Researcher: The target is a Nudix hydrolase domain-containing protein from Bergeyella zoohelcum.

Target sequence: MKNIPHQFSIRVYGCAVKDSHVLVSHEHYQGSYFTKFPGGGVEFGEGLHDALIREWKEEMGLDISIQAHFYTQDFFQSSAFDATVQIVTVYYLVDILNEKQLEILDHRLQEVRWLPISSENPMTFPVDQLVLEKLKSTFLL

Starting minibinder: DSEYEKALRRAKELAERTGKPLTVKVLLKEGSIVIRKIPGDPKLVEDRLREIKNYFKDKVITYEVYTIDNQ

The predicted pose of the binder on its target:
């Protein structure tokens, strides 16, 4: 009988699209490397927009303007790092207000770069792979 | 490539002096920025910068190399 998660983590991510490129991060956590859209967990007392703005500032020193909701995960997903946690992910389209101030401020971050949206899909997790495919449909000719 | 050679000298100096991870910020000709962390090990910095140079080739305008203390 499979164990069922008994707690939720709500996570929010930003897709900054510019000139047919999207900003992605390469991260290291618990011995594994991941290519992801930048973002993180929603804290109690935060709305989704506030959480996303906070995460981008904390991780990269970037100020963002949230332009639109893009995708909310609609399938079951548990954390790759904690099987007791069920994850729900939400993705927004964002504009970066201060790109020249980009820094690596989070110890997990190894690289931040602009990925051509047309690239062969490098995203590590299935939900991020799906979101990149949706970006192709939305932003490519 | 004088920008690359400046960055390499700076990277070696910082690695030897601090031993801390180095941040490399690359400005590309099309105007985008790439930022990457490399080990602050004098034995490794040249190989890591060469990887960046080889990947971007002649598309680089500048390399900026620094440490972020207290990270």

Modeller: All structures and binding outcomes here are computed, not measured.

Researcher: Does N54S give the binder better predicted affinity than the starting design has?

Modeller: No, about equal predicted affinity. It shortens a polar side chain in the binder's second helix. Neither version settles into a reliable position on the target, and the starting design remains the template.

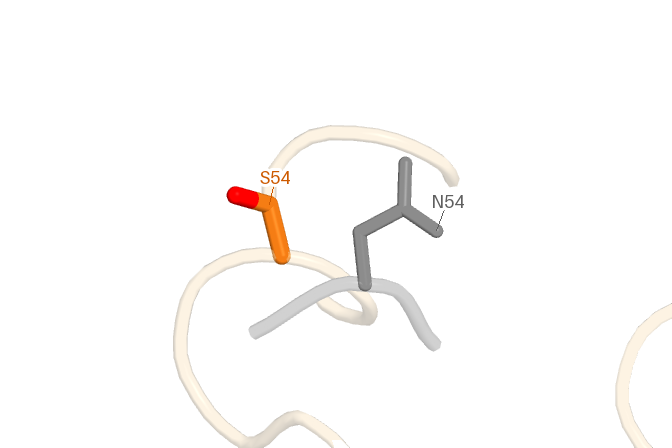
N54S, with no target residue near enough to draw; close-ups show old side chains in gray, new ones in orange and target residues in blue. Each close-up shows one of several predicted models, with close polar atoms joined by dashes; only those that persist from model to model count as bonds in the text.

Researcher: Should I expect R36H to boost binding?

Modeller: No, expect a decline. A long, positive side chain on the binder's second strand becomes a shorter, mostly neutral ring. Both complexes are too uncertain to identify a lost contact.

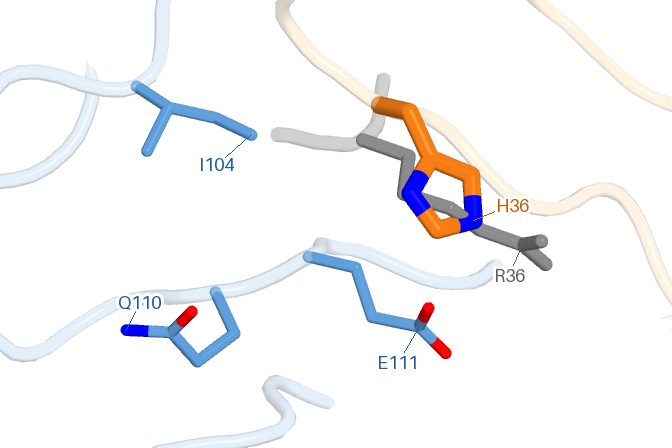
R36H with target I104, Q110 and E111.

Researcher: Is R36V an improvement or a regression over the template?

Modeller: A predicted regression. Valine suits strands, but the binding mode stays unresolved. Both replacements give up arginine's reach and charge, so either property may matter here.

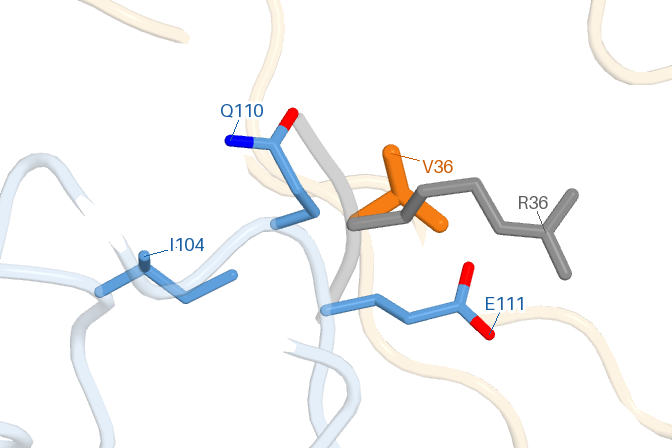
R36V with target I104, Q110 and E111.

Researcher: Does I35G/Y66H leave binding unchanged?

Modeller: No, predicted binding goes down. The second strand loses a hydrophobic side chain, and the third gets a smaller, more polar ring. Glycine can loosen a strand, but without a dependable complex or separate variants, I cannot blame either mutation.

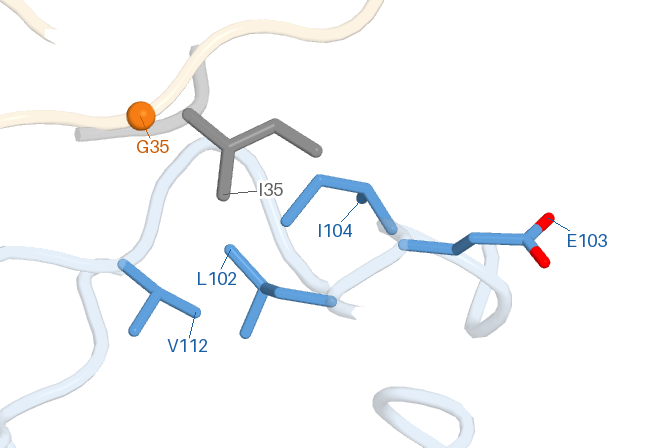
I35G with target L102, E103, I104 and V112.

Researcher: Is I35L/K37L bad news for binding?

Modeller: Yes, the prediction is bad news. On the second strand, position 35 stays hydrophobic but changes shape, while 37 loses its positive charge. The binder's placement remains uncertain, so contacts offer no explanation.

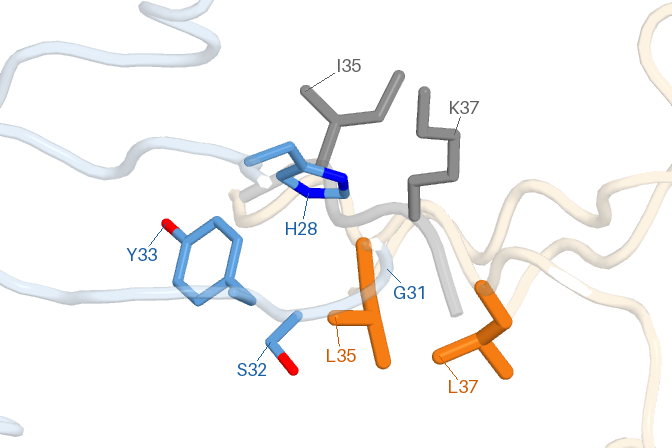
I35L/K37L with target H28, G31, S32 and Y33.

Researcher: What does S2F/I68L do to binding?

Modeller: It greatly strengthens predicted binding, and a well-defined complex appears. L68, in the binder's tail, rests against target E103, while F2, in the first helix, makes no lasting target contact. Leucine may fit the nonpolar stem of that glutamate well, but the mutations arrive together and neither can take sole credit. This variant becomes the template.

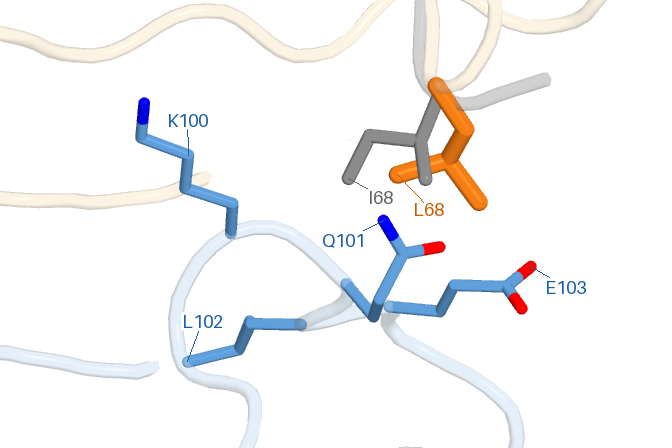
I68L with target K100, Q101, L102 and E103.

Researcher: Does K12R give better affinity than this template has?

Modeller: No, much poorer predicted affinity. The swap keeps a positive charge in the first helix, where K12 has no persistent target contact. Yet the defined binding mode disappears, which the contacts do not explain.

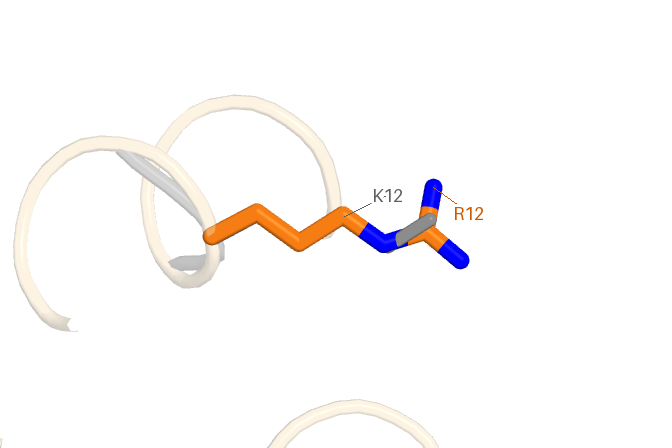
K12R, with no target residue near enough to draw.

Researcher: Should I expect a boost from V34I?

Modeller: No, expect a steep decline. V34, on the second strand, lies against target E111 and R113, and with isoleucine the complex becomes uncertain. The stems of charged side chains can cradle a small hydrophobic group, and this spot may lack room for an extra carbon.

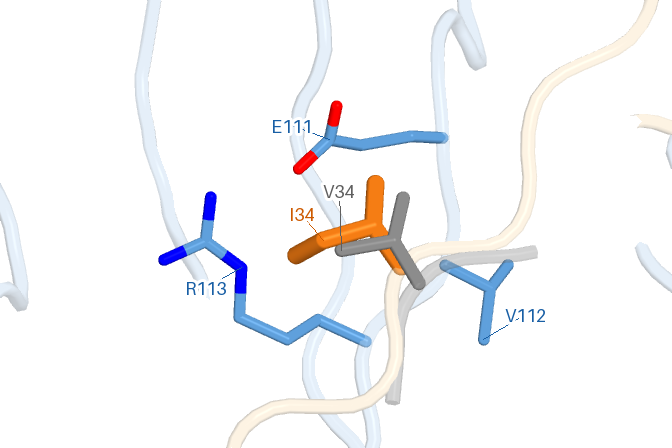
V34I with target E111, V112 and R113.

Researcher: Is G31A/L68V an improvement or a regression?

Modeller: A large predicted regression, with no reliable placement. In the template, the backbone of G31, on the second strand, hydrogen-bonds to target H21, and L68 leans on target E103. Alanine could restrict that backbone, or valine could be too short for the tail's contact. The pair cannot distinguish these possibilities.

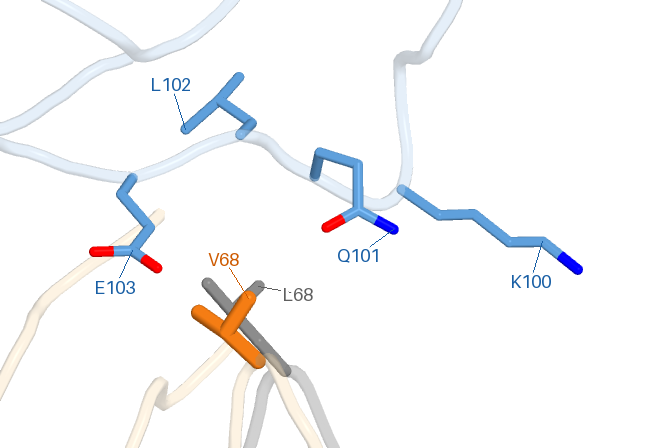
L68V with target K100, Q101, L102 and E103.

Researcher: Does N70E leave binding unchanged?

Modeller: No, predicted binding goes up. Neither residue at this tail position holds a steady target contact, but the neighbouring binder residue Q71 gains a hydrogen bond to the backbone of target K100. The added negative charge may help by repositioning the tail. N70E joins the template.

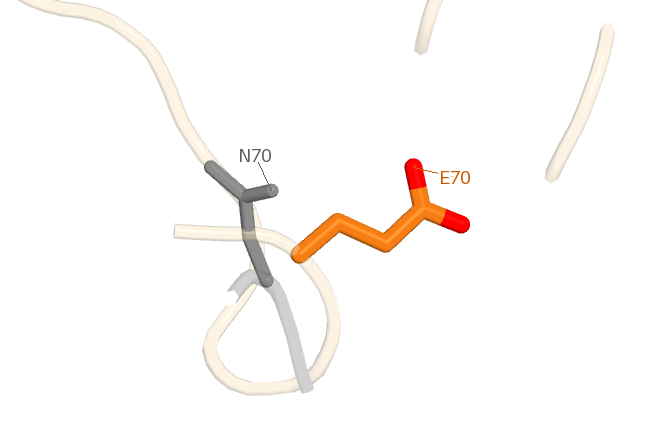
N70E, with no target residue near enough to draw.

Researcher: Is Q71S bad news for binding?

Modeller: Yes, very bad news in the prediction. It replaces the terminal residue that bonds to the target's K100 backbone, and the binder no longer docks in a definite way. Serine can also form hydrogen bonds, but probably lacks the reach.

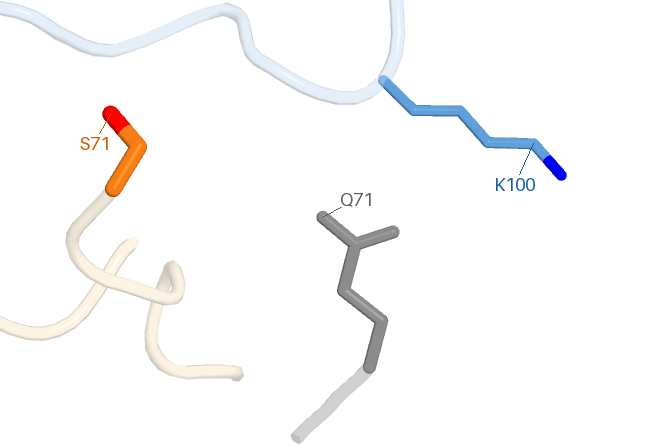
Q71S with target K100.

Researcher: What does L28W do to binding?

Modeller: It sharply weakens predicted binding. L28, on the first strand, only grazes target R113, and the tryptophan version has no trustworthy placement. The bulky ring may crowd the interface or disturb the binder's own packing.

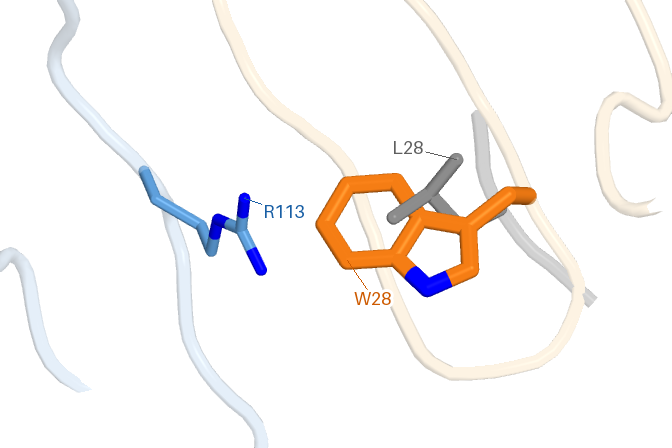
L28W with target R113.

Researcher: Does S32K/V34T give better affinity than the template has?

Modeller: No, far poorer predicted affinity. Both original second-strand residues lie against target R113. T34 keeps that contact but loses valine's contact with target E111. K32 instead meets target K18, H21 and W114 and forms a salt bridge with D19.

The binder shifts. Its K25 and I33 gain hydrogen bonds to target L102 and E99 respectively, but its E30 comes near the like-charged target D19. Binder G31 loses its bond to H21, and I33 loses both backbone pairing and packing with target W114. The new salt bridge apparently cannot make up for this, though the mutations' individual shares are unknown.

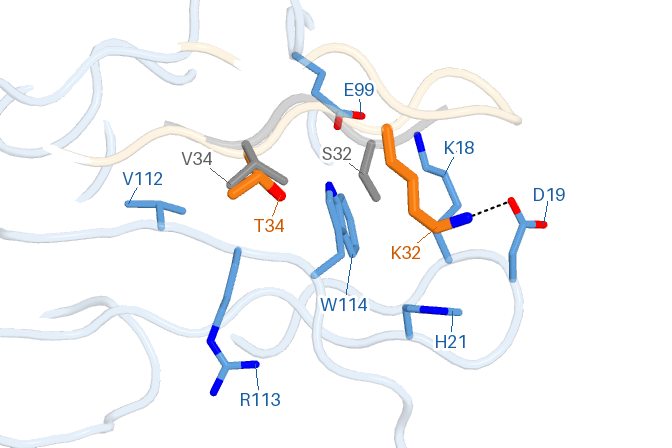
S32K/V34T with target residues including K18, D19, H21, R113 and W114.

Researcher: Should I expect E30M/K37R to boost binding?

Modeller: No, expect a large decline, with the binding mode unresolved. E30, in the loop before the second strand, brushes target R113, P116 and S119. K37, on that strand, lies against target I104 and hydrogen-bonds to its backbone. Removing the loop's charge or enlarging the lysine's tip could each be responsible.

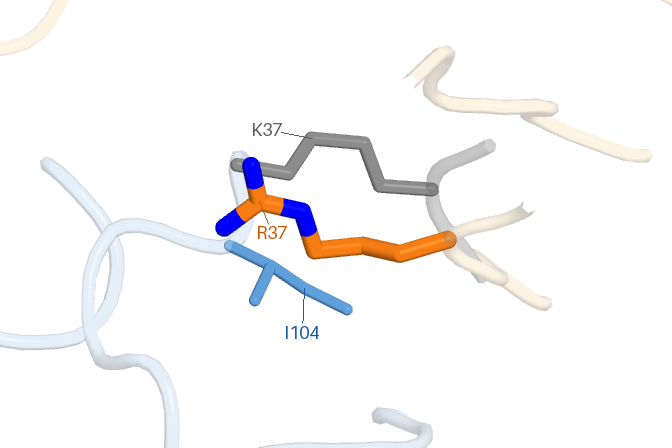
K37R with target I104.

Researcher: Is S32T an improvement or a regression?

Modeller: Neither; it is predicted to perform on par. Threonine keeps serine's hydroxyl and its contact with target R113, and binder I35 picks up packing against target V112. An added methyl seems tolerable but brings no clear benefit, so the template keeps serine.

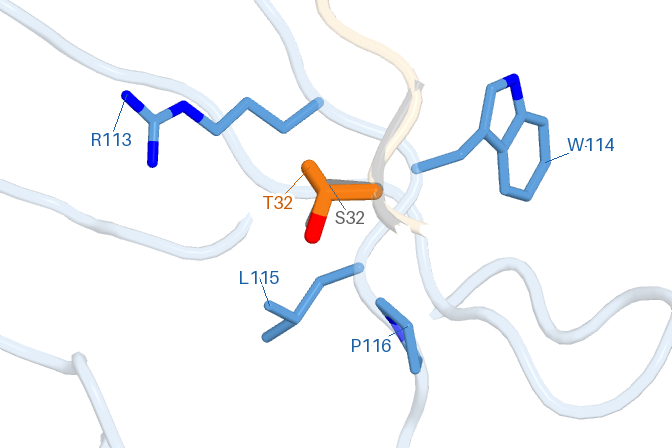
S32T with target R113, W114, L115 and P116.

Researcher: Does F56P leave binding unchanged?

Modeller: No, predicted binding drops a long way. F56, in the second helix, lightly touches target E111 and R113, whereas proline has no stable target contact. The binder moves, with its K25, I33 and I35 making new contacts around target L102 and E103, while its G31 and I33 let go of H21 and W114. Proline disrupts helical hydrogen bonding, and losing the aromatic ring may also leave the strands less supported.

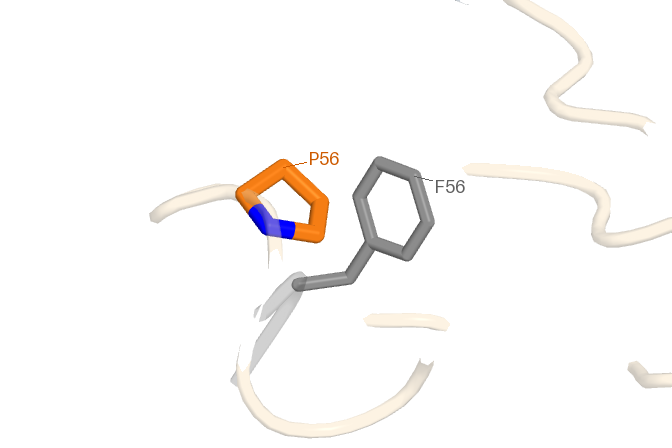
F56P, with no target residue near enough to draw.

Researcher: Is S32L bad news for binding?

Modeller: Yes, the predicted loss is large. Leucine trades serine's contact with target R113 for H21 and W114. The binder shifts: its K25 bonds to the target's L102 backbone and forms a salt bridge with E103, which binder I35 also touches. Again, binder G31 and I33 lose their hold on H21 and W114. Taken with threonine and the lysine-containing pair, this suggests that position 32 needs a small, perhaps hydroxyl-bearing, side chain to keep the strand aligned.

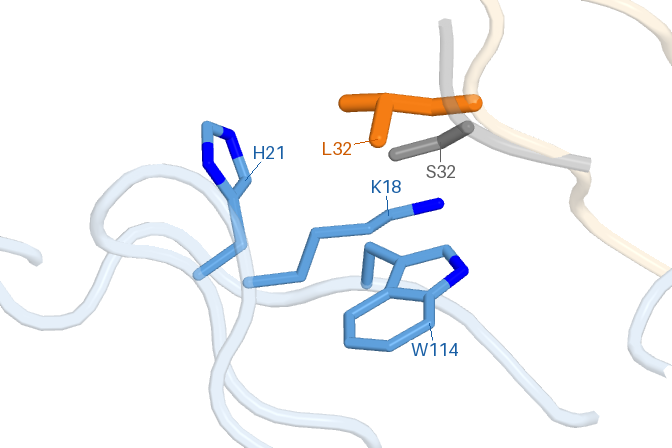
S32L with target K18, H21 and W114.

Researcher: What does K37R alone do to binding?

Modeller: It greatly weakens predicted binding. Lysine's packing and hydrogen bond at target I104 give way to an uncertain complex. The charge is unchanged, so the likely problem is how arginine's broad, flat tip fits against that loop. This mutation could account for the E30M/K37R result, leaving the effect of E30M unknown.

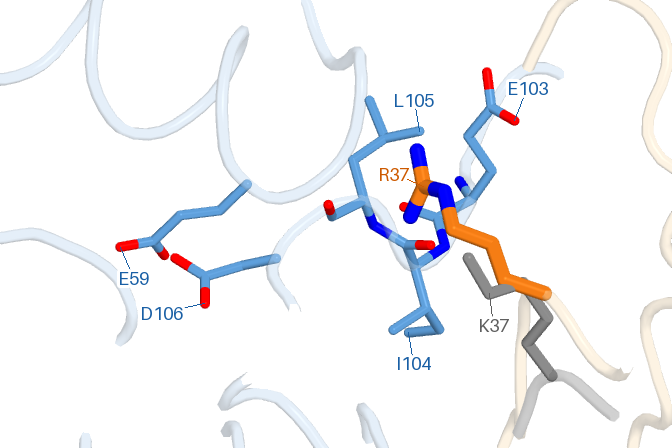
K37R with target E59, E103, I104, L105 and D106.

Researcher: Does E30D give better affinity than the template has?

Modeller: Yes, better predicted affinity. Glutamate in this loop skims target R113, P116 and S119, while aspartate only skims P116. No new bond explains the gain, though the shorter acid may suit the turn into the second strand. E30D is carried forward.

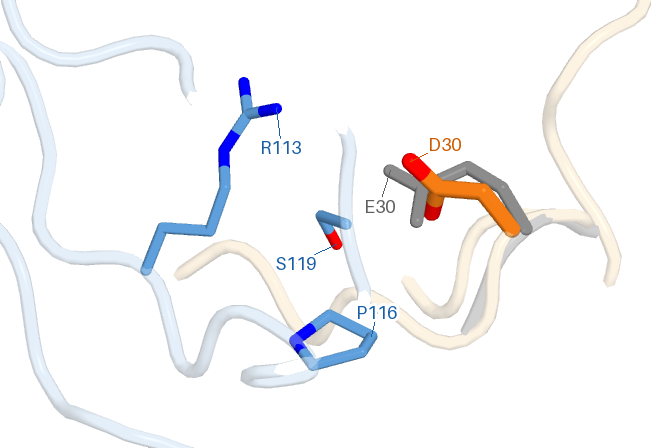
E30D with target R113, P116 and S119.

Researcher: Which design is best overall?

Modeller: The one carrying S2F/E30D/I68L/N70E, with a well-defined modelled interface and far better predicted binding than the start.

Final sequence: DFEYEKALRRAKELAERTGKPLTVKVLLKDGSIVIRKIPGDPKLVEDRLREIKNYFKDKVITYEVYTLDEQ

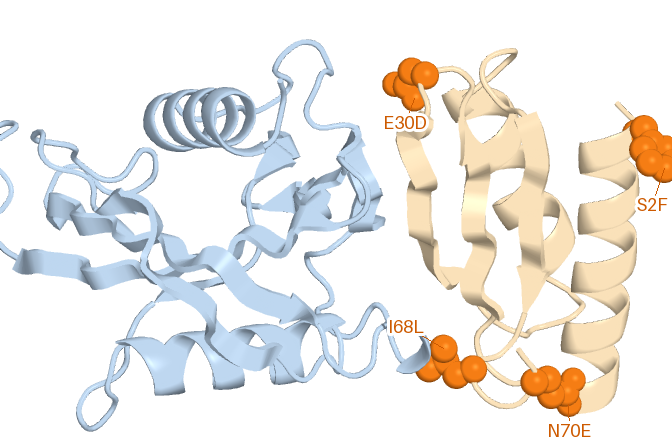
The final complex, with the target pale blue, the binder pale orange and side chains that differ from the start as orange spheres.

Researcher: What does this target want from a binder?

Modeller: The predictions favor a strand laid along the target's Q110–W114 strand. Binder I33 and I35 pair through their backbones with target W114 and V112, and their hydrophobic side chains pack against W114 and L102. The backbone of binder G31 holds target H21.

Along that binder strand, they favor small serine or threonine at 32 beside target R113, and compact valine at 34 against E111 and R113. Arginine at 36 lies against target Q110 and forms a salt bridge with E111, which may explain why histidine and valine fare worse. Lysine at 37 suits target I104 and its backbone.

The binder's tail adds another hold, with leucine at 68 against target Q101 and E103, and glutamine at 71 reaching K100. Aspartate at 30 and glutamate at 70 appear to help indirectly, while the role of F2 is unresolved.

The predictions argue against extra bulk at binder positions 28, 32 and 34, a shorter side chain at 71, proline at 56, and assuming that arginine can stand in for lysine at 12 or 37. They also disfavor new contacts, even salt bridges, that come at the cost of the backbone bonds to target H21 and W114.